A nanobody against a PAS domain-containing protein from Dietzia timorensis

The nanobody covers a patch of its target, a PAS domain-containing protein from Dietzia timorensis, made up of a helix, a nearby strand and the loop that joins them. All structures and binding outcomes described here are computed predictions, and none has been measured in a laboratory.

Target sequence: MPMVVFNHQGVIIDVNDAFADVLGRLRGDLLGIPGRDLGFVNVESKLDDALLWLFAGVTESLSVCCQLTSGEGLPVWTEMHMSVSIGRDHSEVLAIVQDRTDEMWDSGSSRDFGS

Starting nanobody: QVQLVESGGGLVQAGGSLRLSCAASGNLGGKIAVGWYRQTPGSQRELVATIWRSRGNYAGNTNYVDSVKGRFTISGDNAKNTVYLQMSSLKPEDTAVYYCNLQRLDDRTRTLYSYWGQGTQVTVSS

In silico complex, binder last:
Amino acid sequence: MPMVVFNHQGVIIDVNDAFADVLGRLRGDLLGIPGRDLGFVNVESKLDDALLWLFAGVTESLSVCCQLTSGEGLPVWTEMHMSVSIGRDHSEVLAIVQDRTDEMWDSGSSRDFGS
Amino acid sequence: QVQLVESGGGLVQAGGSLRLSCAASGNLGGKIAVGWYRQTPGSQRELVATIWRSRGNYAGNTNYVDSVKGRFTISGDNAKNTVYLQMSSLKPEDTAVYYCNLQRLDDRTRTLYSYWGQGTQVTVSS
């Protein structure tokens, strides 16, 4: 199950092998970068918006569809299920990531990922 | 599903005022955050001000970037589904295209949606 953890600054502080495999990227290259740097379309960061809602305390959990970038520069269509969790020192956000790329290919639609 | 129309931009002299409007239509259920962003050529869009709609109104939940604090006021009118940016004491550095962004959290599915307007030009002459 692909998982990633963000701190209150939106920086990746943990990933599992399943998430690294979804992106075809090394764990060491993912740790310490802002989550917005994973996006395929940098101008509109749905991930930053989701983190803002969670850390502002407006909701304890949400789902958002994000188009991420693989290590080869290709789009990876994901649905992120994000929740606030208690970390070592501060609240953190745990994201469970579902790869939806095959479903987006089959539908030919980008309704939740497009602008 | 949601459409946003910005208006109120234009040319104004330094020290002047403008009021931007962002009229929203479509599915406005759930919790809503509306933000004004601005962009100059060659730069990324930057956040200017945000307002949250909770308990059916826009009262009391605003944030501003430091460069506009005390000069800009964001507000909302639930009956008209419209958010305003009142800009006062305008400076040439406020010149930009201003964009409205609406984010909606669906209460049932907890899905976060985001929508953008087309933008409105603000030009402040010295």

Residues are numbered sequentially along each chain, not by an antibody scheme. At the start, binder K31 and A33 (CDR1), W52 (CDR2), and Q103, L105 and L112 (CDR3) gather around target W53 on the helix, while the CDR3 backbone pairs with the strand at target S63. Each mutant is made from the best design so far, the incumbent, and compared with it.

1. L105→V/R110→W changes CDR3, where L105 rests against target W53 and T59, and R110 hydrogen-bonds to target T59 and pairs with the S63 backbone. The mutant is predicted to be strongly deleterious. It has no reliable binding pose; shortening the leucine or replacing the polar arginine could be responsible.

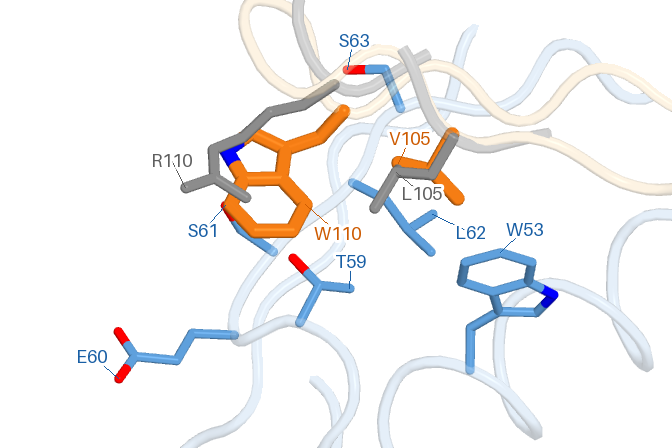
L105→V/R110→W is laid onto the incumbent's pose near target W53, T59 and S63, with old side chains gray, new ones orange and target residues blue. Here and below, any dashes link polar atoms that lie close in one sampled model; a bond that most other predictions lack is treated as absent in the text.

2. Q103→L/Y113→R replaces a glutamine that lies against target D49 and W53 and hydrogen-bonds to both, along with a CDR3 tyrosine that grazes target D112. The predicted effect is strongly deleterious, and the nanobody cannot be placed with confidence. Leucine cannot make the glutamine's hydrogen bonds, a plausible cause, though the arginine may contribute.

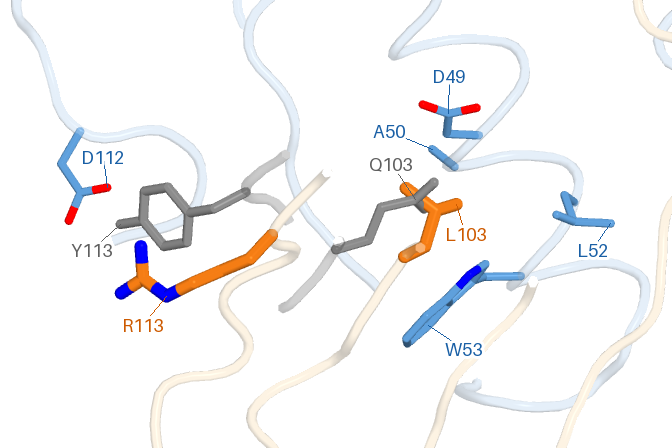
Q103→L/Y113→R is shown with target D49, W53 and D112.

3. I32→L/T111→Q alters peripheral positions: I32 in CDR1 brushes target W53, and T111 in CDR3 brushes target S63. This pair is predicted to be beneficial and becomes the incumbent. Binder L32 remains marginal, whereas Q111 lies against target S63 and hydrogen-bonds to its backbone. Glutamine's longer reach may explain the gain, but neither mutation is tested alone.

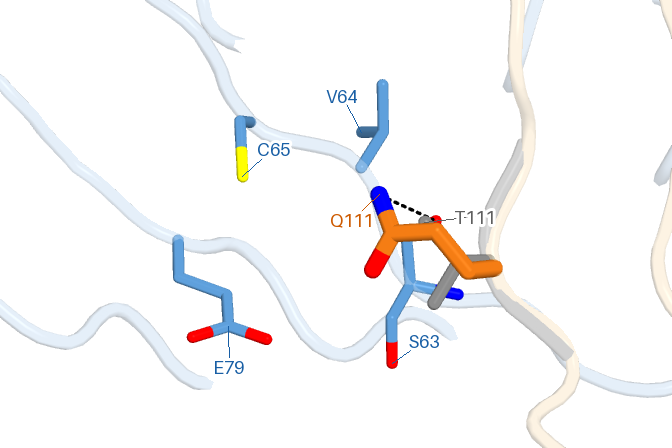
T111→Q is shown beside target S63, V64, C65 and E79.

4. In W52→L/Q103→R, the outgoing tryptophan covers target L52, W53 and V58, and the glutamine bonds to target D49 and W53. Together the mutations are predicted to be severely deleterious. No dependable pose emerges. Although arginine could in principle pair with an aspartate, it may fit poorly here, and leucine offers less nonpolar surface than tryptophan.

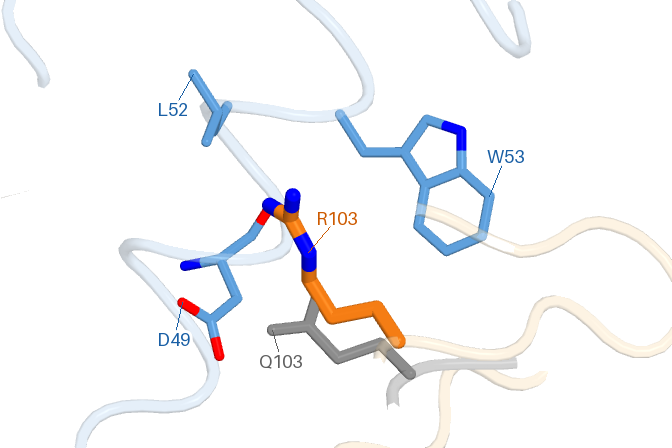
Q103→R is shown with target D49, L52 and W53.

5. L112→F/S114→N acts on CDR3. Binder L112 sits against target D49, A50 and W53 while its backbone pairs with S63, and S114 only skims target K46 and D49. The prediction is strongly deleterious, with an uncertain pose. A rigid ring may disturb the packing between helix and strand, but the asparagine could equally be at fault.

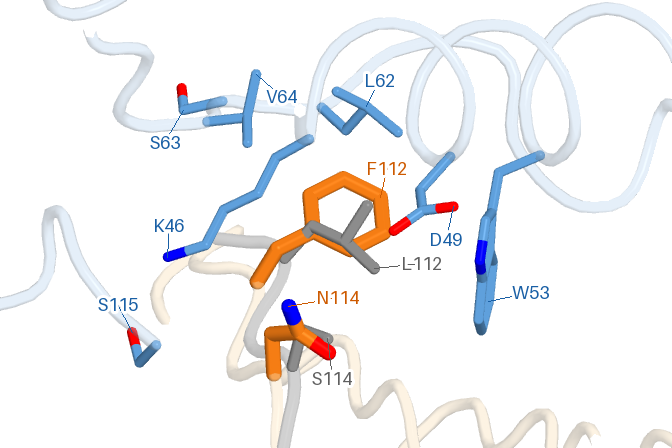
L112→F/S114→N is laid onto the incumbent's pose near target K46, D49, W53 and S63.

6. K31→Y/L112→P exchanges a lysine that touches target W53 and V58, plus the leucine that meets both helix and strand. The combination is predicted to be highly deleterious and yields no trustworthy complex. Proline lacks an amide hydrogen and restricts the backbone, so it probably disrupts pairing with target S63. The tyrosine's share is unknown.

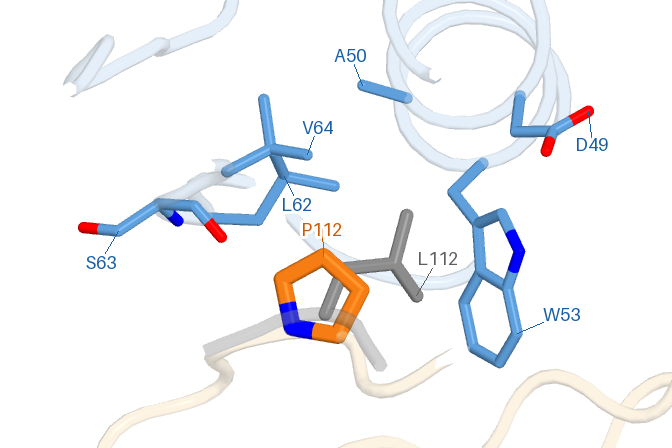
L112→P is laid onto the incumbent's pose near target D49, W53 and S63.

7. W52→F shrinks the CDR2 ring that covers target L52, W53 and V58. It is predicted to be neutral, so the incumbent stays. Phenylalanine keeps those contacts and adds target A56. Binder N61 gains a hydrogen bond to the A56 backbone, while Q111 loses its bond to target S63. A smaller aromatic ring appears sufficient for this nonpolar patch.

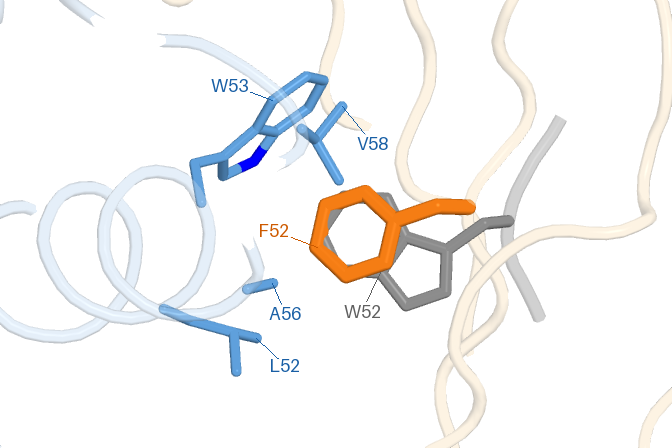
W52→F is shown against target L52, W53, A56 and V58.

8. R110→N/Y113→L replaces the arginine bonded to target T59 and the tyrosine at the edge of target D112. Predicted to be beneficial, this mutant takes over as incumbent. Binder N110 keeps the backbone pairing with target S63 and hydrogen-bonds to the side chain and backbone of S61, while L113 has no steady contact. Binder K31 now bonds to the backbone of target V58, and L105 reaches target L62, although Q111 lets go of S63. A short amide seems well suited to the strand's edge, but its effect cannot be separated from that of Y113→L.

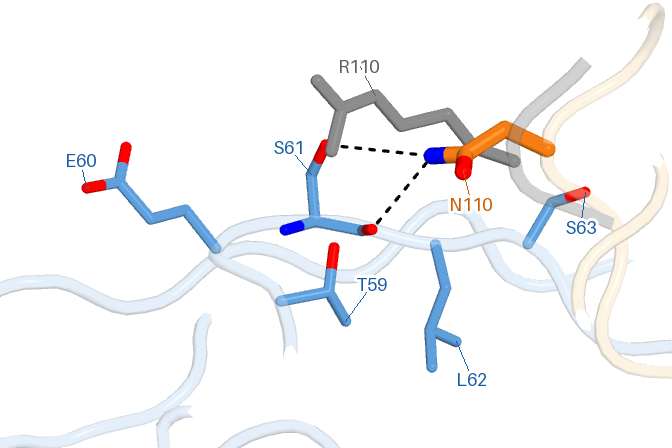
R110→N is shown along target T59, S61, L62 and S63.

9. L112→T puts a small polar residue in place of a leucine that now contacts target D49, A50, W53, L62 and V64. On its own, the mutation is predicted to be strongly deleterious. No reliable pose remains, probably because threonine is too short and polar to fill this largely hydrophobic space.

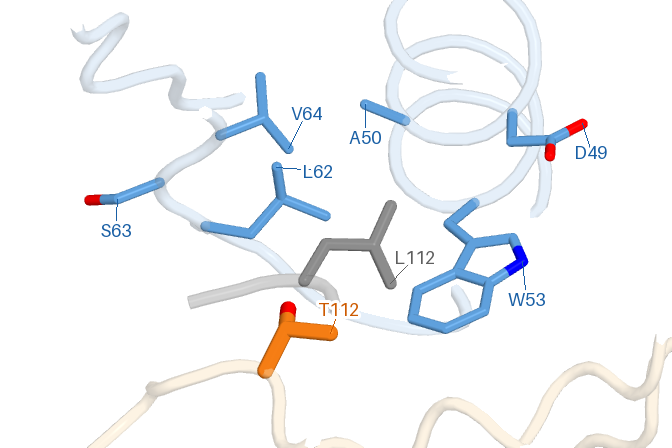
L112→T is shown among target D49, A50, W53, L62 and V64.

10. N110→K/L112→Y changes that same leucine and the asparagine bonded to target S61. The predicted result is neutral, and neither mutation is kept. Both positions still pair with the target S63 backbone, and tyrosine retains the leucine's contacts while reaching target K46. The bonds to target S61 disappear, as do those from binder K31 to target V58 and from binder Q103 to target D49. Position 112 can thus hold a large ring in this context, with added packing perhaps offsetting lost hydrogen bonds.

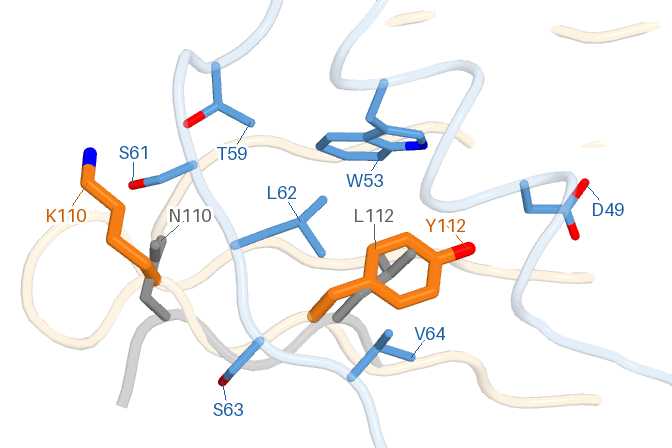
N110→K/L112→Y is shown with target D49, W53, S61 and S63.

11. W52→F returns on the current incumbent, where the tryptophan still covers target L52, W53 and V58. Again it is predicted to be neutral and is not adopted. The ring adds target A56, binder Y37 bonds to target D49, and binder T50 meets target L52. These extra contacts bring no clear gain, suggesting that either aromatic residue serves.

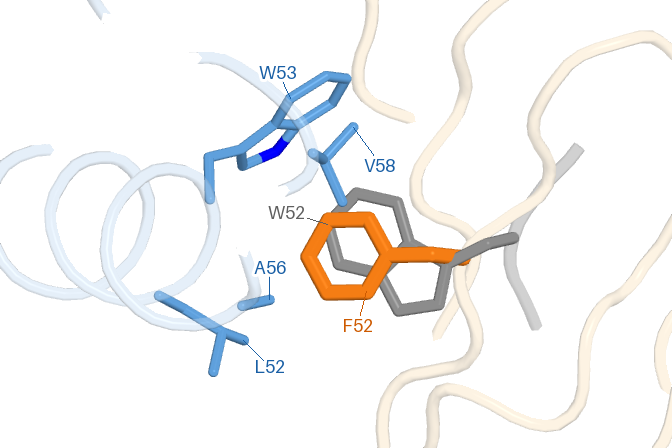
W52→F is shown with target L52, W53, A56 and V58.

12. N110→H/L112→T removes the amide bonded to target S61 and the leucine lodged between helix and strand. A strongly deleterious effect is predicted, without a credible pose. L112→T alone behaves the same way, so little can be inferred about histidine.

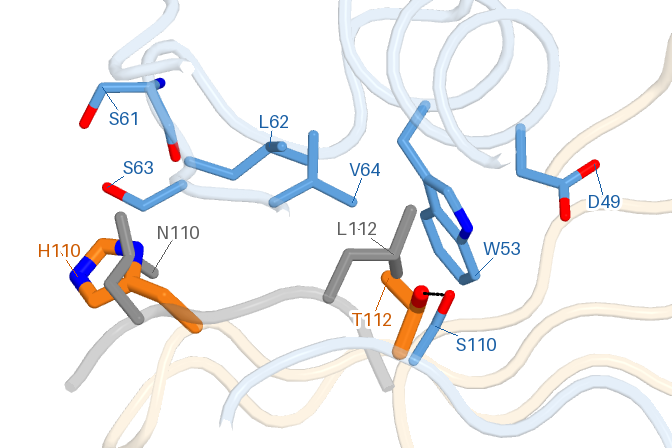
N110→H/L112→T is shown near target W53, S61, L62 and S63.

13. T50→I changes a CDR2 residue that has no consistent contact with the target. The mutation is predicted to be beneficial and is carried forward. Isoleucine settles against target L52, framework Y37 hydrogen-bonds to target D49, and binder W52 reaches target A56, while K31 loses its packing against target V58. Trading a hydroxyl for a larger hydrocarbon group likely extends the hydrophobic contact with the helix.

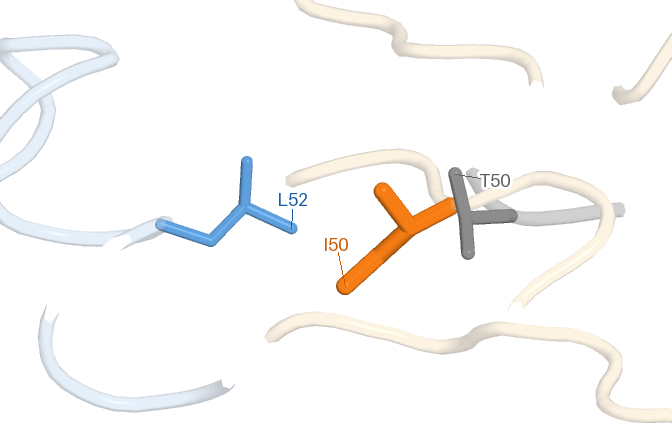
T50→I is shown beside target L52.

14. L105→R introduces a charge where leucine lies against target W53, T59 and L62. It is predicted to be severely deleterious. Arginine hydrogen-bonds to target T59 and still touches L62, but no longer packs against W53. New contacts from binder N110 to target L62 and from binder Q111 to target E79 do not compensate, which suggests that nonpolar cover for W53 matters more.

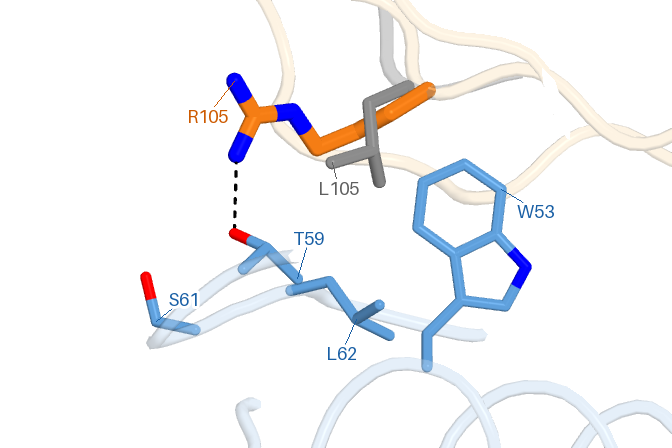
L105→R is shown with target W53, T59, S61 and L62.

15. L105→F/L112→M replaces both CDR3 leucines that touch target W53. The prediction is strongly deleterious, and the binding pose is unresolved. Both replacements are hydrophobic, so shape probably matters too, though neither can be singled out.

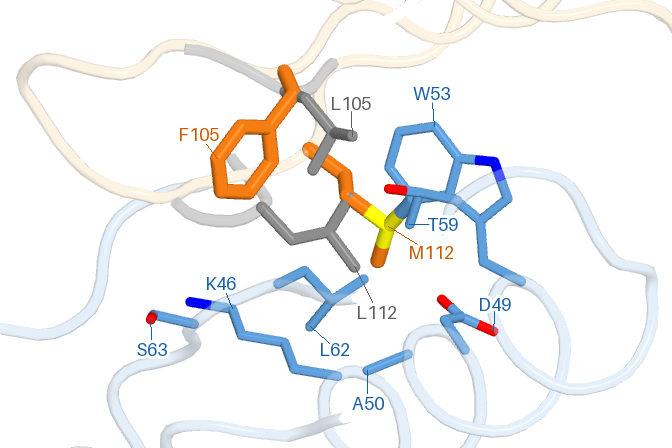
L105→F/L112→M is shown with target D49, W53, T59 and L62.

The best design overall is mutant 13, which carries I32→L/T50→I/R110→N/T111→Q/Y113→L. It is predicted to bind far better than the starting nanobody, and its interface is modelled with confidence.

Final nanobody: QVQLVESGGGLVQAGGSLRLSCAASGNLGGKLAVGWYRQTPGSQRELVAIIWRSRGNYAGNTNYVDSVKGRFTISGDNAKNTVYLQMSSLKPEDTAVYYCNLQRLDDRTNQLLSYWGQGTQVTVSS

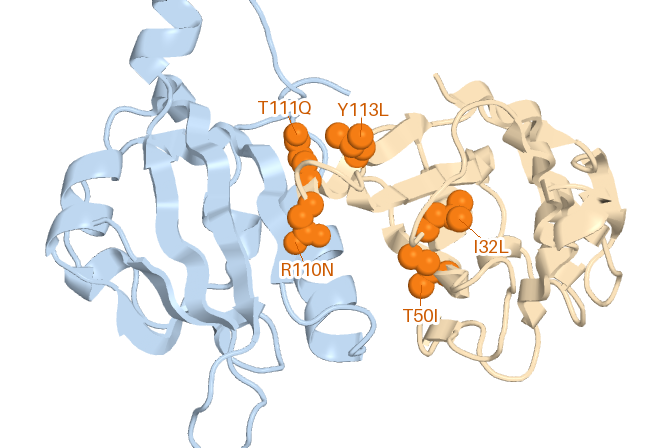
The final complex is shown with the target pale blue, the binder pale orange and the side chains that differ from the start as orange spheres.

The predictions favor a binder that surrounds target W53 with closely fitting side chains, supplied here by K31, A33, W52, Q103, L105 and L112. Leucine suits binder positions 105 and 112, although tyrosine at 112 is tolerated alongside K110. In CDR2, they favor isoleucine at 50 against target L52, and accept either tryptophan or phenylalanine at 52.

Around this core, the favored polar contacts run from binder Q103 to target D49 and W53, from binder N110 to target S61, and from framework Y37 and W116 to target D49 and E44, respectively. The binder backbone at 110 and 112 pairs with target S63. The clearest changes to avoid are arginine at 105 and threonine at 112, each predicted to be strongly deleterious alone. Proline at 112, valine or phenylalanine at 105, and leucine or arginine at 103 are also disfavored, though that evidence comes only from paired mutations.